# Shaping a nanobody against a bacterial sulfurtransferase

Our target is a bacterial protein annotated as a rhodanese-related sulfurtransferase. The site is a set of strands and adjoining loops, where aromatic and aliphatic side chains lie among charged ones.

Here is the target: MRALDRLQKWYADQCDGDWEHSFGIRIDTLDNPGWTVSVDLIDTVLQDKPYAPIRRGDSETDAQWLYCKVDSGRFEAAGGVACLPDMLEQFLCWAGY

And here is our starting nanobody: EVQLVESGGGVVQPGGSLRLSCAASGFTFDDYVDYWYRQAAGIERELIAYIAFFGRKSYVDSVKGRFTISRDNSENTMYLQMNSLRAEDTGLYYCARAEESSIIDFLVPESYLHWGQGTLVTVSS

This is the structural model for those sequences.
């Protein structure tokens, strides 16, 4: 199943008429260049799930750099221009989707 | 004890260039964001640029295209290359550092920052 379909499924599973009014998913661009992905975890089963931070590559010298962590109830990722699918995959695998 | 030490300030003519350095020591956290602020006489200190742990850079509009922030992690030193200097760039330049908690939001209250002592830049004809 493609990462985008799995992400859509995860989001749909969080929508209970309440959560989606305060929380969600954001995908933005960076001027490195690159992408960010953030996913709110508050009031989800992932809220207290441990995450081992991932750092690959040097964002100043490597085209395919990646940095993922969980901070303050949010999954956060940043990565190079071609890394958006990998960033989504990092979240989805950890989330069990 | 954490320490940030700026150097490289001085007097320069309009259109000239300067390179500021900020040497860091004593920090125990692994991930940080580095900032440059400046303060002109009679004005509040303003953020002008930052560089995230993963190298994302941001600048205020008044310096975009003229200033470049960079970092050498092996020397634990941050730099500000200032080109095409103008009289309004005159001021006291501070480097600052915070622990990186978010990798997407780098605006933090000034009370969270560790500060250097500042280095003076004077642009005059």

Numbering runs sequentially along each chain. Every structure and effect we discuss comes from a computed prediction, and none is measured.

At the start, the binder's Asp31, in CDR1, pairs with target Arg55. In CDR2, Phe53 lies against target Arg55 and Tyr67, Phe54 against target Leu30, Trp65 and Ala78, and Arg56 against target Leu30. CDR3 runs along the strands near target Lys69 and Glu76. Each candidate is made from, and compared with, the best design so far, which we call the baseline.

## Candidate 1

We begin with tyrosine in place of Phe53 and methionine in place of Ile104. This variant's predicted affinity is lower than the baseline's. Phe53 rests on target Arg55 and Tyr67, and Ile104 on target Thr36, Arg74 and Glu76, but the variant cannot be placed reliably. Either the added hydroxyl or the longer, unbranched chain may fit poorly.

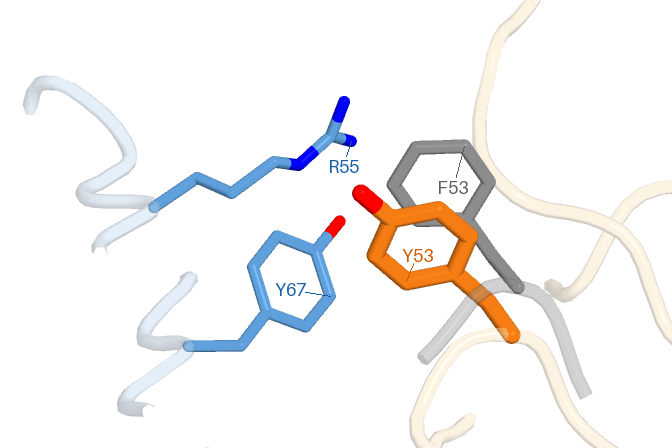
Tyrosine (orange, new) in place of Phe53 (gray, old), with target Arg55 and Tyr67 in blue. Throughout, dashed lines are the polar contacts of just the one model drawn; the text follows the consensus of the predictions, so the two can differ.

## Candidate 2

Next come histidine in place of Lys57 and tyrosine in place of Glu100. What they produce is essentially unaltered predicted binding, so the baseline stands. Lys57 grazes target Asp31 and Glu100's backbone bonds to target Lys69, while neither replacement holds a contact. New salt bridges may compensate, from binder Asp30 to target Arg55 and from binder Asp31 to target Lys69.

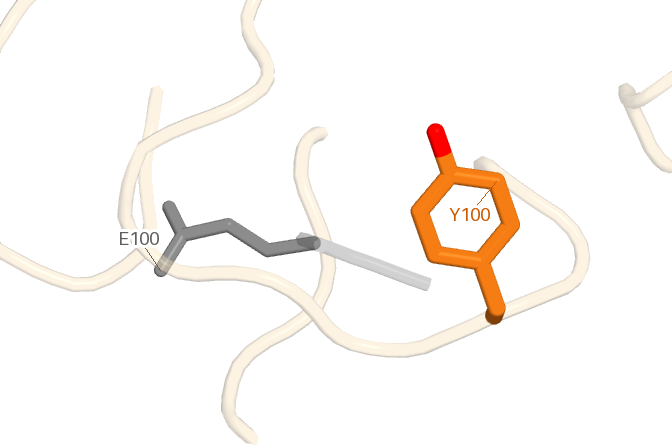
Tyrosine in place of Glu100, with the old binder laid onto the new pose and no target residue near enough to draw.

## Candidate 3

Now take tryptophan in place of Phe53 and asparagine in place of Ser102. The computed effect is reduced engagement. Ser102 hydrogen-bonds to target Arg74 and Glu76, and the variant's contacts are uncertain. An amide may not reproduce that hydroxyl's geometry, or the larger ring may crowd target Arg55 and Tyr67.

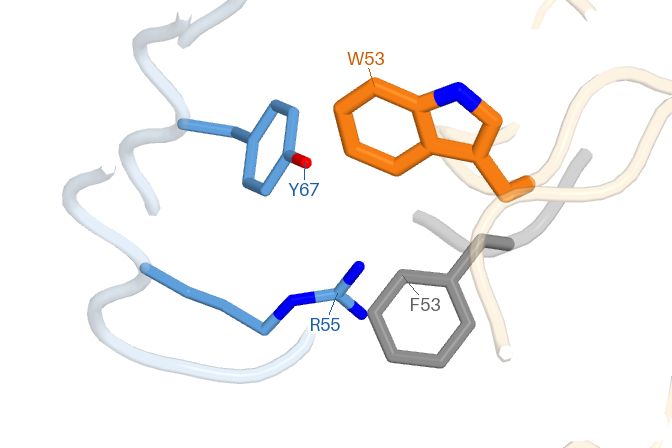
Tryptophan in place of Phe53, with target Arg55 and Tyr67.

## Candidate 4

Here we have glycine in place of Ser101 and arginine in place of Ser102. Owing to these edits, the modelled complex weakens, and its arrangement becomes unclear. Glycine may loosen a backbone that bonds to target Lys69, while arginine would bring bulk and positive charge beside target Arg74.

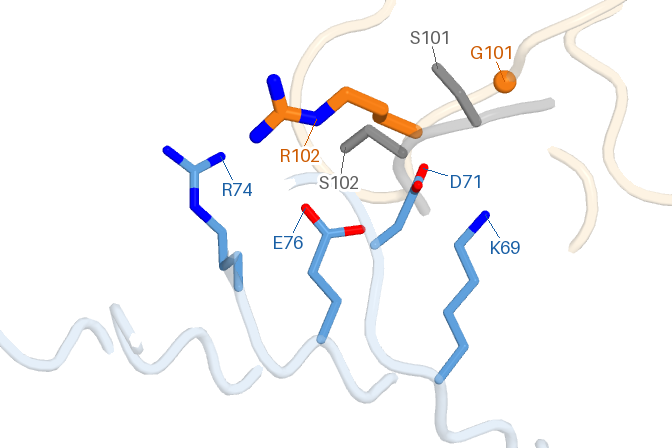
Arginine in place of Ser102 and glycine in place of Ser101, with target Lys69, Asp71, Arg74 and Glu76.

## Candidate 5

With asparagine in place of Ile51 and threonine in place of Ile104, the expected affinity falls. No dependable pose emerges. Ile51 has no lasting target contact, so any effect there may act through CDR2's shape. Threonine keeps isoleucine's branching but offers less nonpolar surface to the patch around target Thr36.

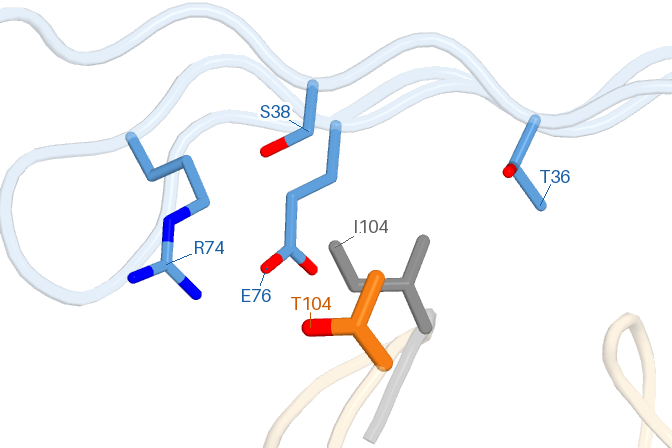
Threonine in place of Ile104, with target Thr36, Ser38, Arg74 and Glu76.

## Candidate 6

Where we have arginine in place of Gly55, predicted affinity is preserved. The glycine only brushes target Asn32 and Ser59, whereas arginine forms a salt bridge with target Asp58 and lies against target Glu60. An exposed charge pair may scarcely repay the cost of shedding water. The edit is not carried forward.

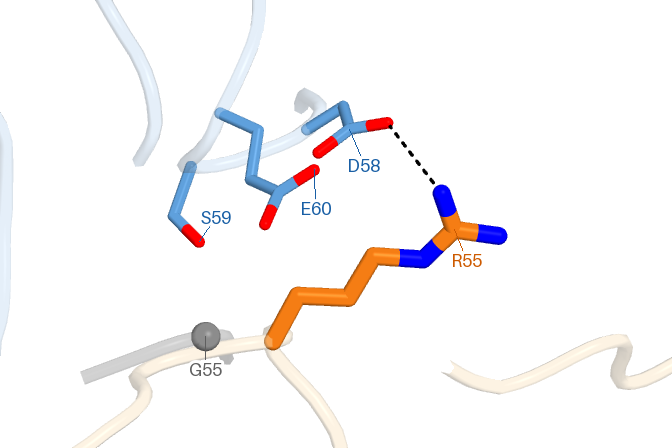
Arginine in place of Gly55, with target Asp58, Ser59 and Glu60.

## Candidate 7

Consider lysine in place of Ser58 and valine in place of Ile104. The predicted affinity is higher, and both edits enter the baseline. Lysine reaches the backbone of target Thr29, where serine holds no contact. Valine keeps target Thr36 and Glu76 and trades target Arg74 for Ser38. Nearby in CDR2, Gly55 gains a backbone bond to target Asn32, and Arg56 meets target Trp65. Either edit could be helping the loops settle.

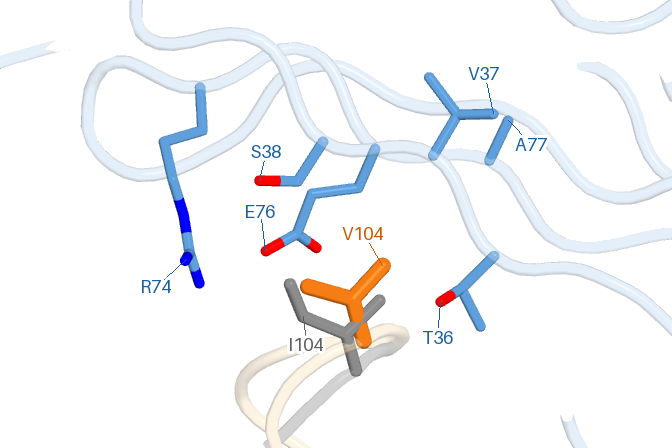
Valine in place of Ile104, with target Thr36, Ser38, Arg74 and Glu76 among the residues shown.

## Candidate 8

Next are tyrosine in place of Ile51 and tyrosine in place of Lys58. What they produce is weaker predicted binding, with no trustworthy placement. Ile51 only skims target Glu60, but a ring there might distort CDR2. Removing the lysine that bonds to target Thr29 could also matter.

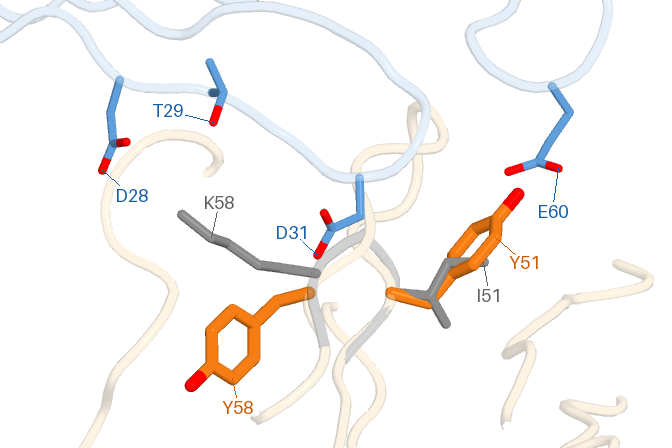
Tyrosines in place of Lys58 and Ile51, laid onto the earlier pose, with target Asp28, Thr29, Asp31 and Glu60.

## Candidate 9

Now we have leucine in place of Gly55 and serine in place of Ile103. Computed engagement is greatly reduced, and the pose is unresolved. Ile103 nestles against target Tyr67, Lys69 and Glu76, whose ring and carbon stems a small polar serine would probably cover poorly. Leucine might also disturb Gly55's backbone bonds to target Asn32 and Ser59.

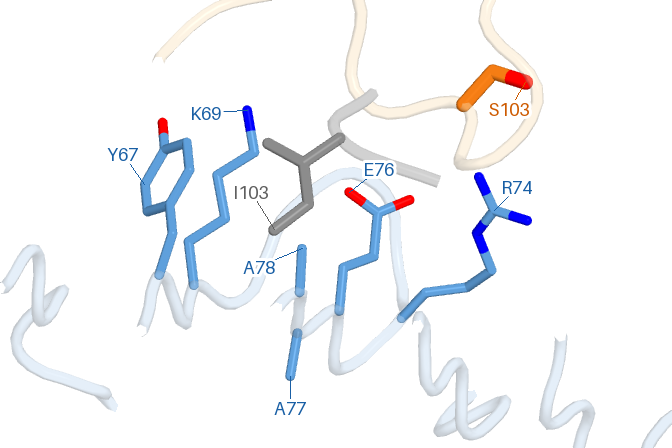
Serine in place of Ile103, laid onto the earlier pose, with target residues including Tyr67, Lys69 and Glu76.

## Candidate 10

Take serine in place of Lys58 and arginine in place of Asp105. Owing to this pair, the predicted complex weakens. The new contacts are uncertain, but the lysine that reaches target Thr29 is gone. Asp105, although close to target Glu76, forms a salt bridge with target Arg74, and reversing its charge plausibly turns that attraction into repulsion.

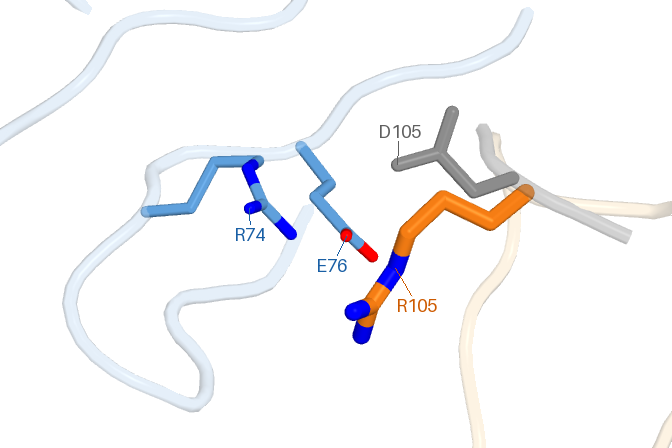
Arginine in place of Asp105, with target Arg74 and Glu76.

## Candidate 11

With asparagine in place of Ser102 and leucine in place of Val104, the expected affinity falls sharply. Ser102 bonds to target Arg74 and Glu76, and Val104 fits against target Thr36, Ser38 and Glu76. The variant finds no convincing pose, so we can only infer that this stretch prefers compact side chains.

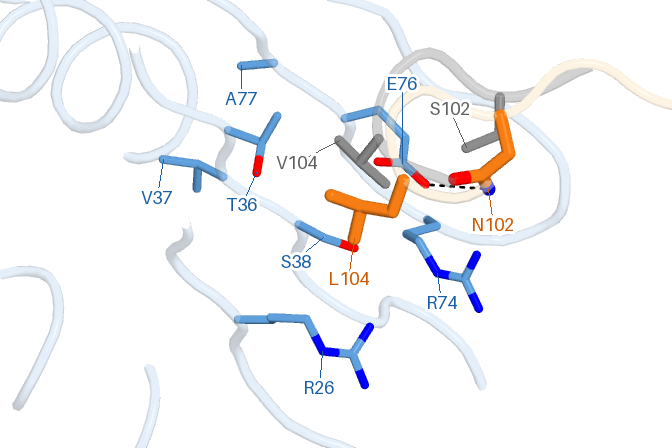
Leucine in place of Val104 and asparagine in place of Ser102, with target residues including Thr36, Ser38, Arg74 and Glu76.

## Candidate 12

Where we have arginine in place of Ile103 and phenylalanine in place of Val104, predicted affinity drops steeply. Neither replacement can be located with confidence. Arginine would put a charge where isoleucine lies on target Tyr67 and Lys69, and phenylalanine may be too large for valine's seat by target Thr36.

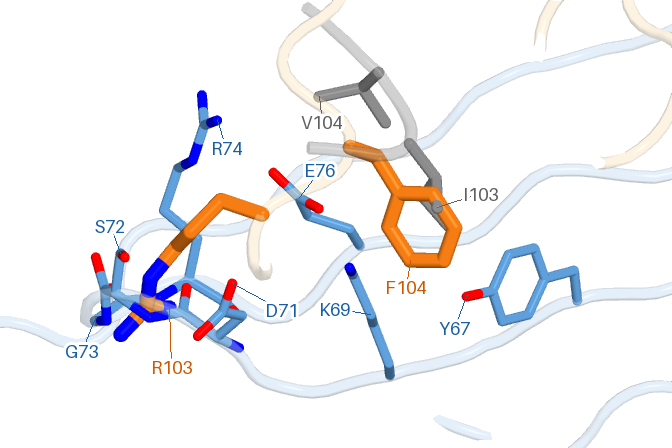
Arginine in place of Ile103 and phenylalanine in place of Val104, laid onto the earlier pose, with target residues including Tyr67, Lys69, Arg74 and Glu76.

## Candidate 13

Consider arginine in place of Gly55 and tryptophan in place of Arg56. The predicted affinity is higher, and this becomes the baseline. The binder's Arg55 keeps the backbone bond to target Asn32, bonds to the backbone of target Gly57, Ser59, Glu60 and Asp62, and leans on target Glu60 and Trp65. Trp56 inherits target Leu30, Trp65, Tyr67 and Ala78, a largely nonpolar patch that probably suits a ring better than a charge. Binder Glu100 also gains a salt bridge with target Lys69.

Recall that arginine at 55 alone makes little difference on the starting design. That points toward tryptophan or the combination, although the baseline has since changed.

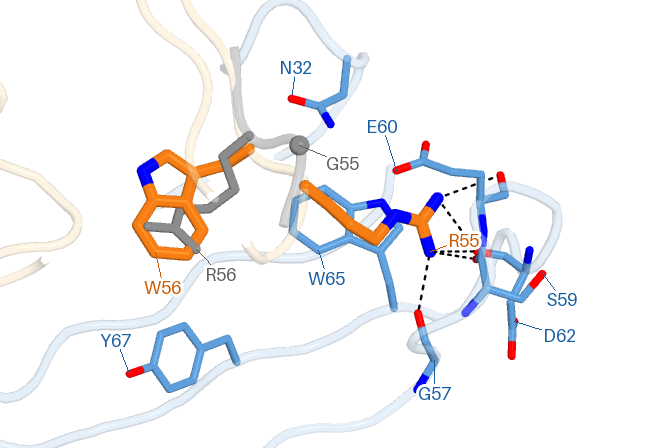
Arginine in place of Gly55 and tryptophan in place of Arg56, with target Asn32, Gly57, Ser59, Glu60, Asp62, Trp65 and Tyr67.

## Candidate 14

Now take arginine in place of Ile103 by itself. Computed engagement is greatly reduced, and no reliable pose remains. This time we can assign the loss to one position. Isoleucine covers target Tyr67, Lys69, Glu76 and Ala77, and arginine probably spoils that fit while placing like charge beside the lysine.

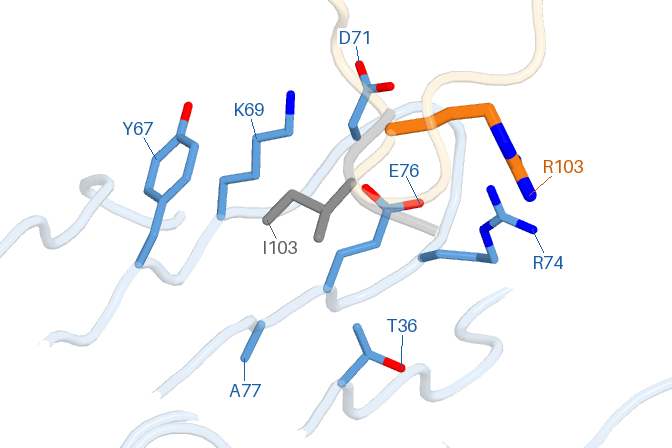
Arginine in place of Ile103, laid onto the earlier pose, with target residues including Tyr67, Lys69, Glu76 and Ala77.

## Candidate 15

Further along CDR3 comes proline in place of Val108. Owing to this edit, the modelled complex strengthens, and we keep it. Neither residue steadily touches the target, so contacts do not explain the gain. Proline may stiffen the loop in a useful shape.

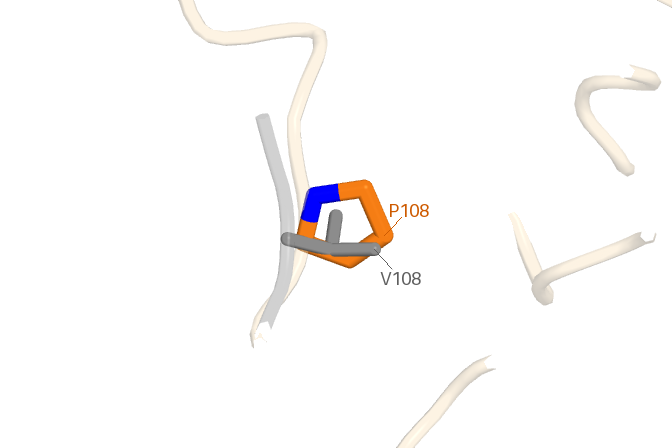
Proline in place of Val108, with no target residue near enough to draw.

## Candidate 16

With aspartate in place of Ser111, the expected affinity stays about where it is, and the baseline is unchanged. Neither side chain has a lasting target contact, so the added charge presumably finds no partner there.

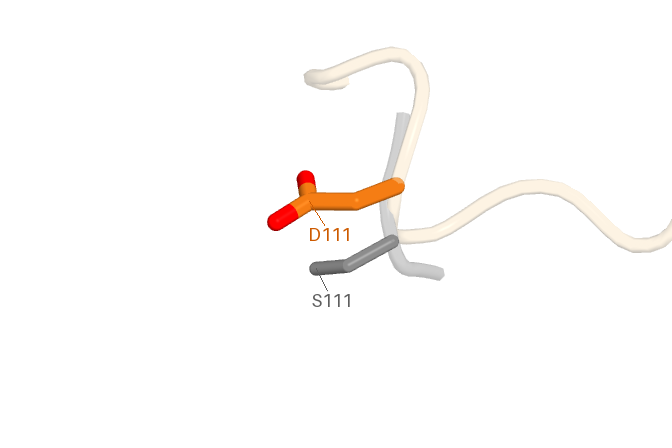
Aspartate in place of Ser111, with no target residue in drawing range.

## Candidate 17

Where we have histidine in place of Phe106 and proline in place of Leu107, predicted affinity climbs, and both edits join the baseline. Neither position engages the target before or after. Binder Val104 picks up packing with target Thr36, while binder Asp105 approaches the like charge of target Glu76. These mixed shifts hardly explain the gain, which may come from loop shape.

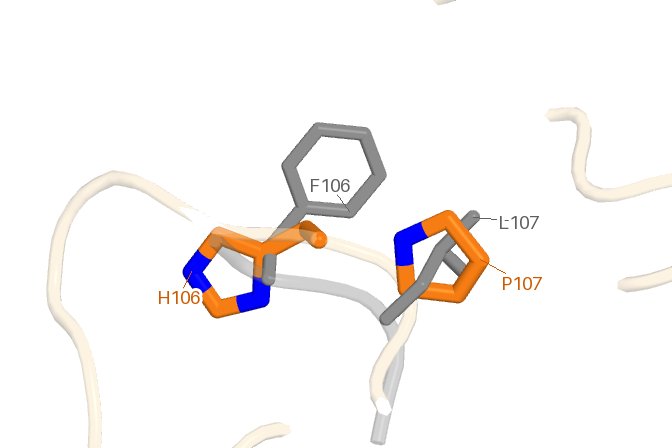
Histidine in place of Phe106 and proline in place of Leu107, with no target residue close enough to show.

## Candidate 18

Consider asparagine in place of Arg55 and tyrosine in place of Trp56. The predicted affinity is about the same, so the baseline stands. Tyrosine covers the same patch as tryptophan. Asparagine retains target Asn32 and Glu60 but gives up arginine's bonds to the target loop's backbone. New salt bridges, from binder Lys58 to target Asp28 and from binder Asp105 to target Arg26, may offset that loss.

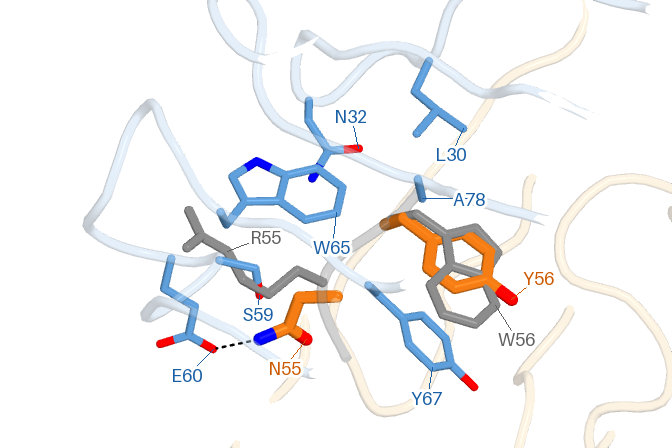
Asparagine in place of Arg55 and tyrosine in place of Trp56, with target Leu30, Asn32, Ser59, Glu60, Trp65, Tyr67 and Ala78.

## What this target wants

Our best design is candidate 17, predicted to bind far better than the start and modelled with a confident interface. It carries Arg55, Trp56, Lys58, Val104, His106, Pro107 and Pro108.

Here is its sequence: EVQLVESGGGVVQPGGSLRLSCAASGFTFDDYVDYWYRQAAGIERELIAYIAFFRWKKYVDSVKGRFTISRDNSENTMYLQMNSLRAEDTGLYYCARAEESSIVDHPPPESYLHWGQGTLVTVSS

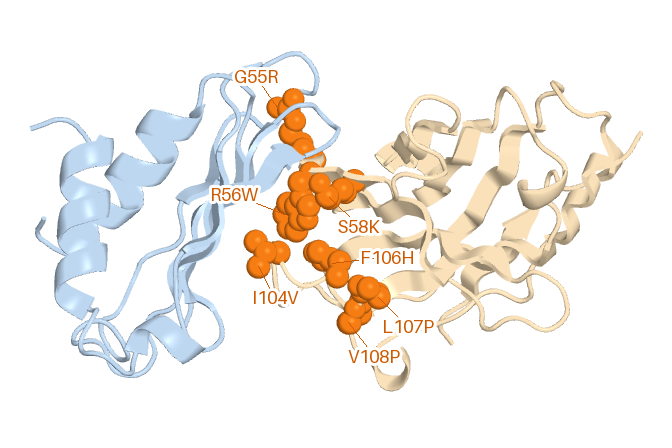
The final complex, with the target pale blue, the binder pale orange and the side chains that differ from the start as orange spheres.

In CDR3, the predictions favor nonpolar Ile103 against target Tyr67 and Lys69, flanked by a small hydroxyl at 102 and a compact, branched, nonpolar residue at 104. Acidic residues at 100 and 105 pair with target Lys69 and Arg74. Beyond the contacts, they favor proline at 108, and histidine at 106 together with proline at 107.

In CDR2, they favor aromatic rings at 54 and 56 around target Trp65 and Tyr67, and a polar side chain at 55. Arginine with tryptophan and asparagine with tyrosine serve about equally at 55 and 56. Lys58 reaches the backbone of target Thr29, while Lys57, Tyr59 and framework Lys64 gather around target Asp31.

What the predictions most clearly discourage is arginine at 103. With less certainty, because these edits come in pairs, they also disfavor serine at 103, larger residues at 102, and methionine, leucine, phenylalanine or threonine at 104. The same caution applies to reversing the charge at 105, enlarging the ring at 53 and replacing Ile51 or Lys58.